The starting design is an antibody Fv, modelled against a patch of strands and loops on the bleomycin resistance protein.

Target: MSQTVIPQLRMRHADTTLPFYVQGLGFVVDWEHRFEPGFPLFAQLTRDGQTIFLTEHSGDCEVGGAVYFIVEDVDALHRAFSAAGVPIEQPPHDTEWGSREMLLRDPDGNRLRFATDAS

Starting design: VH: QVQLVQSGAEVKKPGSSVKVSCKASGYTYPREYYSWVRQAPGQGLEYLGIIDYLDDETNYNEKFKGRVTITADKSTSTAYMELSSLRSEDTAVYYCARDVFNPLRAEGEPQVWGQGTMVTVSS VL: DVVMTQSPLSLPVTLGQPASISCRSSQSLLTSSGNTYFYWFQQRPGQSPRRLIYEVSKRASGVPDRFSGSGSGTDFTLKISRVEAEDVGVYYCMQSVSSSNTFGQGTKLEIK

Backbone model:
């Protein structure tokens, strides 16, 4: 396994949050686990070789987490996300430290920042 | 290794209630669940319900809904099952069992069972 | 209610020989997420039950590899490749797809 740190984000309702990540952002659900129907869900999702956990369990973490993704072309990603109807909080912009960055929030208020090293 | 130690045997009269305790050794984990199962003498296993230990979410077998209450006391690492309006057919050994989900192996820790609590309902 | 039906209910087996236990559910146990919440339990004489198999075919920690589970949808099988003396007991299947988790009737495995 090339990834040795797996970010974990809280979701309040998987039936709202998972479609945002899958249909909106292009993640694939690798697997999910629920002890019984109606109990909290735990899921592993991957996009572009990067894996995260999404959890409904309150004992894992709180809502309002953050993940910073380094991507090849944040402007292309912005066009794809916009075409899928994803709300964009801050569209791609150049930073003073030489990156180009975009910010969005998932349905639970988790902050997802995407950045390309601008040359 | 975690152990589950249940409260001792009880003899109850019809119409009364019983509350069985199930105490866990060790640390509490984020994705920890307790199930309650009973077994009447010479009979098979019958599911009563389950609790998500930290979130207090419960599901009960419909057959026992209204008579069974499952709770957890985080301060003592103890789960409880209470059965009210007891009848003679409630005579059984009552077991608790614990599950923990481990996302790194997609394989849980071994399910751990308590020793069982005999509840006898007789006049 | 999901009814779990085991066969046989009594299974005499010669030591060292294979054993097979079937369990059929009254409805499919496959969920929309692709998971199948189906389990096998063993209860040795005088002991608490223990889980052998979860999610159809996955062995619980500490369960010997002579135990295997298979199946899908409504039909499931527990196999013991070579029965040992300590395998004596009652075997139960269980589903946890519905809110009323249910066990099969049990299969008593005995040594002839």
């Amino acid at each position: 396994m090339s990834q040795t740190v797996i970010p974990q984000l809280r979701m309040r309702h998987a039936d709202t949050t998972l479609p945002f990540y899958v249909q909106g952002l292009g993640f694939v659900v690798d697997w999910e686990h629920r002890f019984e129907p109606g109990f909290p869900l735990f899921a592993q999702l991957t996009r572009d070789g990067q894996t995260i956990f999404l959890t409904e369990h309150s004992g894992d973490c709180e809502v309002g987490g953050a993940v910073y993704f380094i991507v090849e072309d944040v402007d292309a990603l912005h066009r794809a996300f916009s075409a899928a109807g994803v709300p964009i909080e801050q569209p791609p912009h150049d930073t003073e430290w030489g990156s180009r960055e975009m910010l969005l929030r998932d349905p639970d208020g988790n902050r997802l920042r995407f950045a390309t090293d601008a040359s | 290794q975690v152990q589950l130690v249940q409260s001792g045997a009880e003899v109850k009269k019809p119409g009364s209630s019983v509350k069985v305790s199930c105490k866990a050794s060790g640390y509490t984990y984020p994705r920890e669940y307790y199930s309650w199962v009973r077994q009447a003498p010479g009979q098979g296993l019958e599911y009563l319900g389950i609790i998500d230990y930290l979130d207090d979410e419960t599901n009960y077998n419909e057959k026992f809904k209204g008579r069974v209450t499952i709770t957890a006391d985080k301060s003592t690492s103890t789960a409880y099952m209470e059965l009210s309006s007891l009848r003679s057919e409630d005579t059984a050994v009552y077991y608790c069992a614990r599950d923990v989900f481990n996302p790194l192996r997609a394989e849980g820790e071994p399910q751990v069972w308590g020793q069982g609590t005999m509840v006898t309902v007789s006049s | 209610d999901v009814v779990m039906t085991q066969s046989p209910l009594s299974l005499p087996v010669t030591l060292g020989q294979p054993a097979s236990i079937s369990c059929r559910s009254s409805q499919s146990l496959l969920t929309s997420s692709g998971n199948t919440y189906f389990y096998w339990f063993q209860q040795r004489p005088g002991q608490s039950p223990r889980r052998l198999i979860y999610e159809v075919s996955k062995r619980a920690s500490g369960v010997p590899d002579r135990f295997s589970g298979s199946g899908s949808g409504t039909d499931f099988t527990l196999k013991i490749s070579r029965v040992e003396a300590e395998d004596v007991g009652v075997y139960y299947c269980m589903q946890s797809v519905s809110s009323s988790n249910t066990f099969g009737q049990g299969t008593k495995l005995e040594i002839k």

Every structure and binding effect here is computed rather than measured. Binder residues are marked heavy or light and are numbered sequentially along each chain, not by an antibody scheme.

In CDR-H3, heavy F101 and P103 rest on a largely aromatic surface made of target W31, H33, F35, F42 and F53. Heavy Y33, I50, D52 and N59 gather around target F39, in a loop. Heavy R31 forms a salt bridge with target D60, while heavy N59 and light N101 hydrogen-bond to target E36.

## Step 1: heavy 101

Q: Could you tell me whether heavy F101→S improves affinity for the target?

A: No, predicted affinity drops. Heavy F101 lies against target W31, H33, F35 and F42. The variant cannot be placed reliably, but a small, polar serine presumably leaves much of that surface uncovered. The starting design remains the working design.

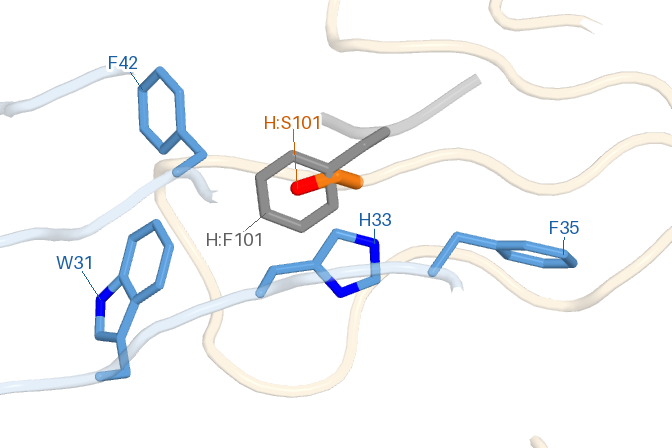
Heavy F101→S, with the old side chain in gray, the new one in orange, and target W31, H33, F35 and F42 in blue. Throughout, dashed lines are the polar contacts of just the one model drawn; the text follows the consensus of the predictions, so the two can differ.

## Step 2: heavy 103

Q: Rate heavy P103→G: helps, hurts, or neutral?

A: It hurts, by prediction. This CDR-H3 proline sits on target strand residues F42 and F53. The variant's pose is uncertain, though glycine probably costs both nonpolar contact and loop stiffness. Proline stays.

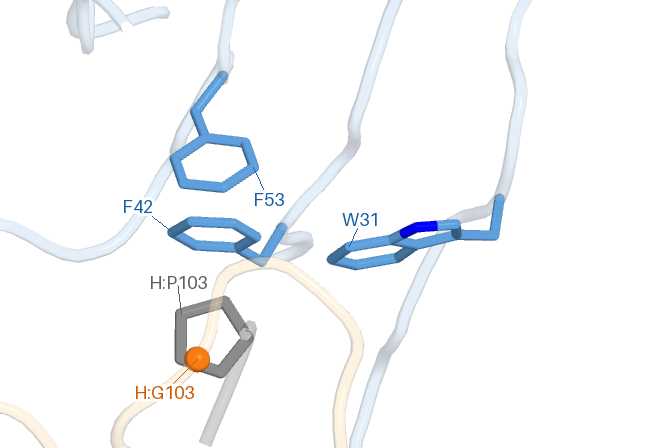
Heavy P103→G, laid onto the earlier design's pose, near target W31, F42 and F53.

## Step 3: heavy 55 and 101

Q: After heavy D55→H/F101→Q, how well does this binder bind?

A: Probably less well than before. Heavy D55, in CDR-H2, only grazes target P40, H57, S58 and G59, whereas heavy F101 is well seated among aromatics. Losing that ring is a plausible cause, but the swaps come together and yield no dependable structure. Neither is kept.

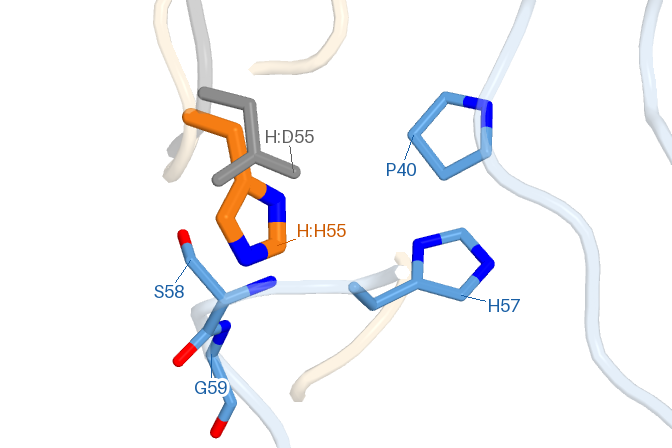
Heavy D55→H, laid onto the earlier design's pose, near target P40, H57, S58 and G59.

## Step 4: heavy 50

Q: Would you tell me whether heavy I50→Y improves affinity?

A: No, predicted affinity is steady. In CDR-H2, tyrosine keeps isoleucine's contact with target F39 and also reaches E36. Heavy Y33 gains a hydrogen bond to target E36, and heavy R31 gains one to target Q8. However, heavy N59 lets go of target E36 and F39, and heavy R31 leaves target H57. Gains and losses seem to cancel, and isoleucine stays.

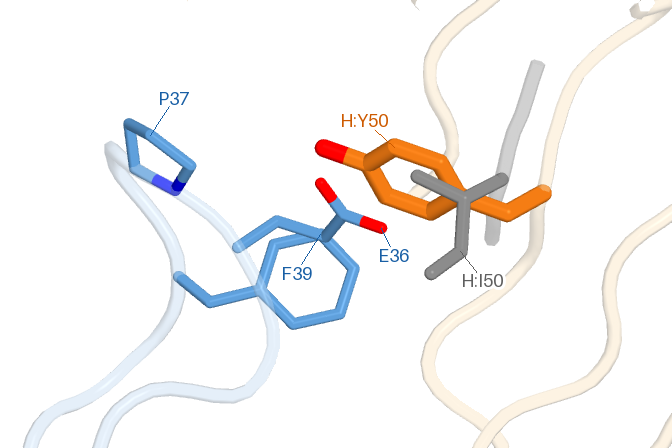
Heavy I50→Y beside target E36, P37 and F39.

## Step 5: heavy 31 and 50

Q: Rate heavy R31→T/I50→R: helps, hurts, or neutral?

A: It is predicted to hurt badly. Heavy R31, in CDR-H1, lies along target F42 and H57 while pairing with D60. Threonine may be too short to cover that surface, and arginine at heavy 50 would put a charge beside target F39. No trustworthy pose emerges to test either idea, and both swaps are dropped.

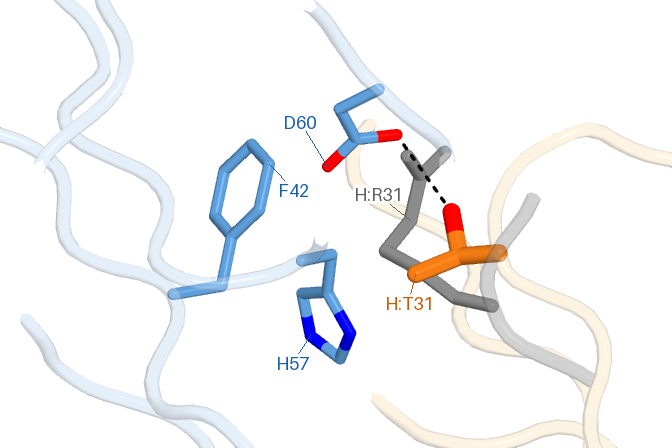
Heavy R31→T beside target F42, H57 and D60.

## Step 6: heavy 101

Q: After heavy F101→M, how well does this binder bind?

A: Probably less well than before. Methionine is hydrophobic, but flexible and without a ring. Its placement is unresolved, yet alongside the serine result it suggests that the patch around target W31 and H33 prefers a flat aromatic partner. Phenylalanine stays.

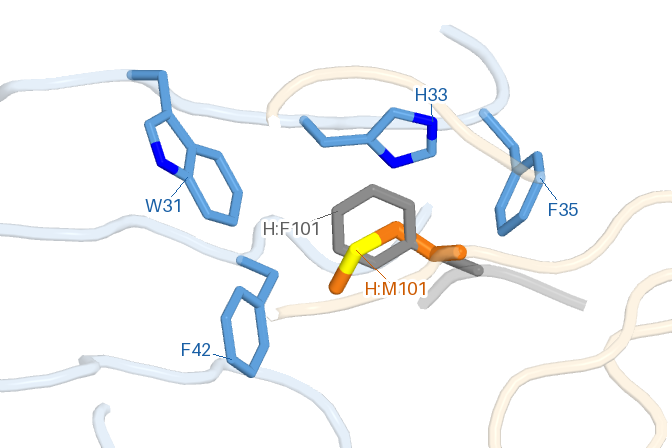
Heavy F101→M among target W31, H33, F35 and F42.

## Step 7: heavy 55

Q: I'd be obliged if you could tell me whether heavy D55→L improves affinity.

A: No, computed affinity drops. The aspartate only brushes target P40 and the H57 to G59 loop, and the variant has no reliable pose, so contacts do not explain the loss. Aspartate stays.

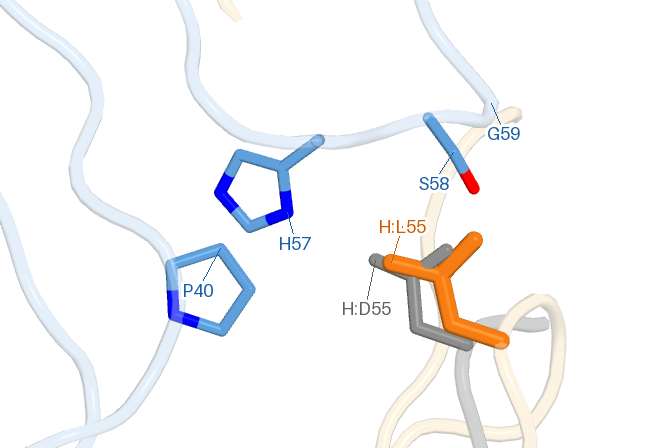
Heavy D55→L, laid onto the earlier design's pose, near target P40, H57, S58 and G59.

## Step 8: heavy 100

Q: Rate heavy V100→M: helps, hurts, or neutral?

A: It hurts in the model. The valine hardly meets target F35, and the variant's contacts are unknown. A longer, unbranched side chain might disturb CDR-H3 next to heavy F101, but that is conjecture. Valine stays.

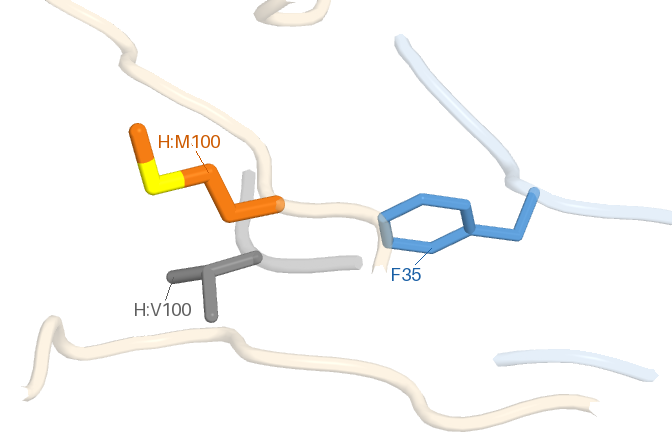
Heavy V100→M near target F35.

## Step 9: light 101

Q: After light N101→H, how well does this binder bind?

A: Far better than before, by prediction. At this CDR-L3 position, both side chains hydrogen-bond to target E36, and elsewhere heavy E57 gains contact with target P40. Histidine may present its donor to the carboxylate at a better distance or angle, though such modest changes do not fully explain so large a gain. The swap enters the working design.

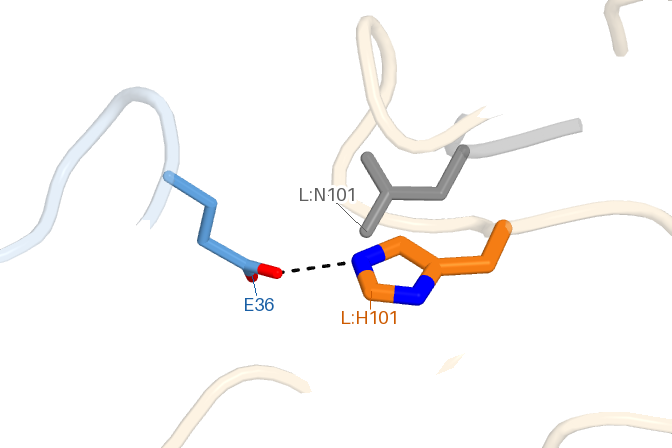
Light N101→H beside target E36.

## Step 10: heavy 31 and 33

Q: Could you say whether heavy R31→D/Y33→F improves affinity?

A: No, predicted affinity drops sharply. Heavy D31 touches target H57 and hydrogen-bonds to target H33, but gives up arginine's contact with F42 and salt bridge with D60. It may also repel that aspartate. Heavy F33 still lies against target F35 and F39, but lacks tyrosine's hydroxyl.

Nearby, heavy D55 and N59 lose their hydrogen bonds to target H57 and E36 respectively, and heavy E57 leaves target P40. The blame cannot be divided between the swaps, and neither is kept.

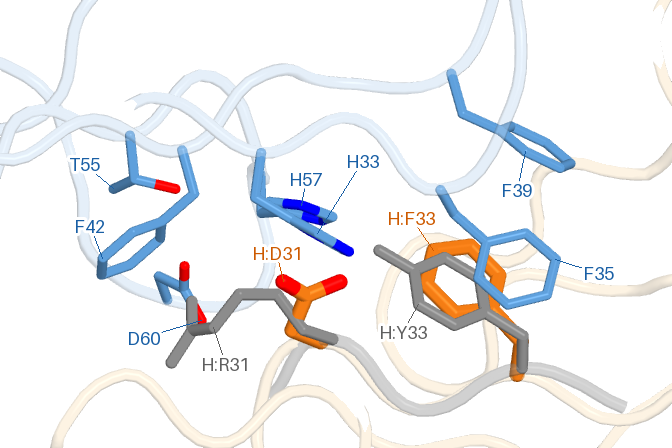
Heavy R31→D/Y33→F with target H33, F35, F39, F42, T55, H57 and D60.

## Step 11: heavy 55

Q: Rate heavy D55→L, now alongside light H101: helps, hurts, or neutral?

A: It hurts greatly, according to the prediction. In this working design, heavy D55 hydrogen-bonds to target H57 and to the backbone of S58 and G59. Leucine still touches target H57 but can make none of those bonds, which probably explains the loss. Heavy E57 also slips off target P40. Added packing of heavy F101 on target F42 and light H101 on target E36 does not compensate, so aspartate stays.

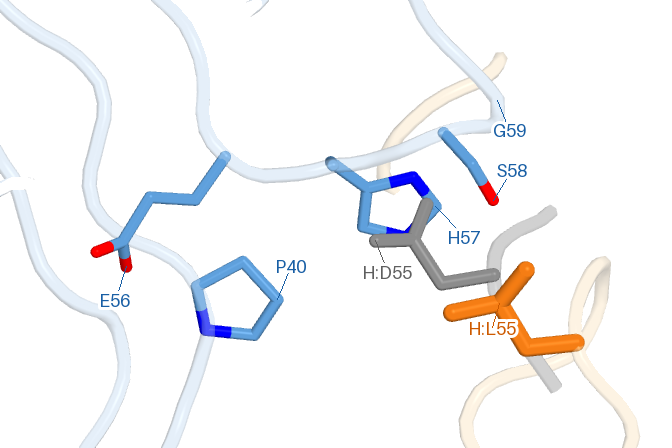
Heavy D55→L with target P40, E56, H57, S58 and G59.

## Step 12: heavy 57

Q: After heavy E57→I, how well does this binder bind?

A: Better than before, the model predicts. This CDR-H2 glutamate touches only target P40, whereas isoleucine covers both F39 and P40. Heavy P30 also comes to rest against target G59. A branched hydrocarbon likely suits this nonpolar stretch of loop better than a carboxylate does. The swap is carried forward.

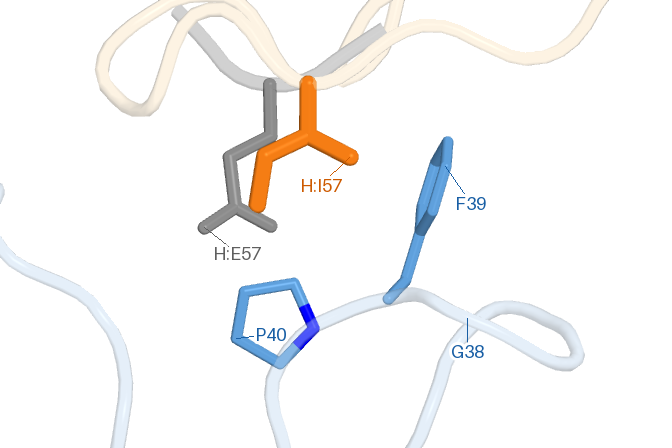
Heavy E57→I beside target G38, F39 and P40.

## Step 13: heavy 31 and 108

Q: Would you kindly tell me whether heavy R31→L/G108→L improves affinity?

A: Yes, predicted affinity improves. Heavy L31 keeps the contacts with target F42 and H57 while surrendering the salt bridge to D60. In CDR-H3, heavy L108 reaches target F35, where glycine has no lasting contact. Heavy Y33 gains a hydrogen bond to target H33, and heavy P103 meets target W31. Heavy P30 leaves target G59, and heavy D55 loses a hydrogen bond to target S58.

Fuller coverage of the aromatic surface may outweigh these losses, but neither swap can be credited alone. Both join the working design.

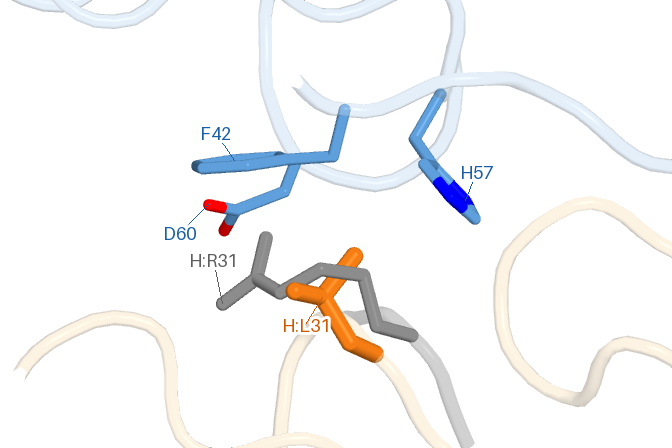
Heavy R31→L beside target F42, H57 and D60.

## Step 14: light 101

Q: Rate light H101→K: helps, hurts, or neutral?

A: Neutral, as computed. Lysine replaces histidine's hydrogen bond to target E36 with a salt bridge. The added attraction may be offset by the cost of ordering a flexible side chain and stripping water from its charge. Histidine stays.

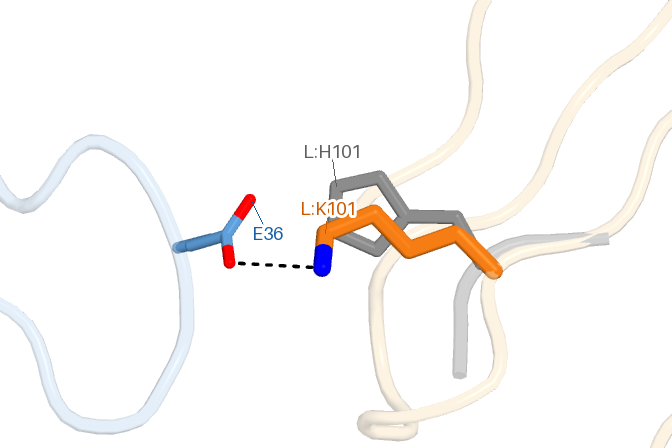
Light H101→K beside target E36.

## What this target wants

The best design of the series carries heavy R31→L/E57→I/G108→L and light N101→H. It has a confidently modelled interface and is predicted to bind far better than the start.

Final design: VH: QVQLVQSGAEVKKPGSSVKVSCKASGYTYPLEYYSWVRQAPGQGLEYLGIIDYLDDITNYNEKFKGRVTITADKSTSTAYMELSSLRSEDTAVYYCARDVFNPLRAELEPQVWGQGTMVTVSS VL: DVVMTQSPLSLPVTLGQPASISCRSSQSLLTSSGNTYFYWFQQRPGQSPRRLIYEVSKRASGVPDRFSGSGSGTDFTLKISRVEAEDVGVYYCMQSVSSSHTFGQGTKLEIK

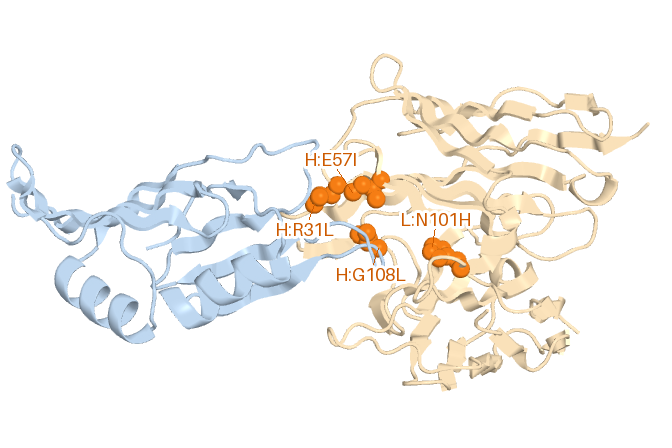
The whole final complex, with the target in pale blue, the binder in pale orange, and side chains that differ from the start as orange spheres.

The predictions favor nonpolar cover for the target's aromatic residues. That means a ring at heavy 101 against target W31 and H33, proline at heavy 103 against target F42 and F53, and isoleucine at heavy 57 against target F39 and P40. Leucines at heavy 31 and 108 are favored as a pair, heavy 50 accepts isoleucine or tyrosine, and heavy Y33 spans target F35, F39 and H57.

Around that core, they favor well-placed polar partners: aspartate at heavy 55 for the target's H57 to G59 loop, and histidine or lysine at light 101 for target E36. The salt bridge to target D60 appears dispensable.

They argue against removing the ring at heavy 101, and against glycine at heavy 103, methionine at heavy 100 or leucine at heavy 55. Short polar residues at heavy 31, arginine at heavy 50 and phenylalanine at heavy 33 also warrant caution, though each appears only in a paired swap.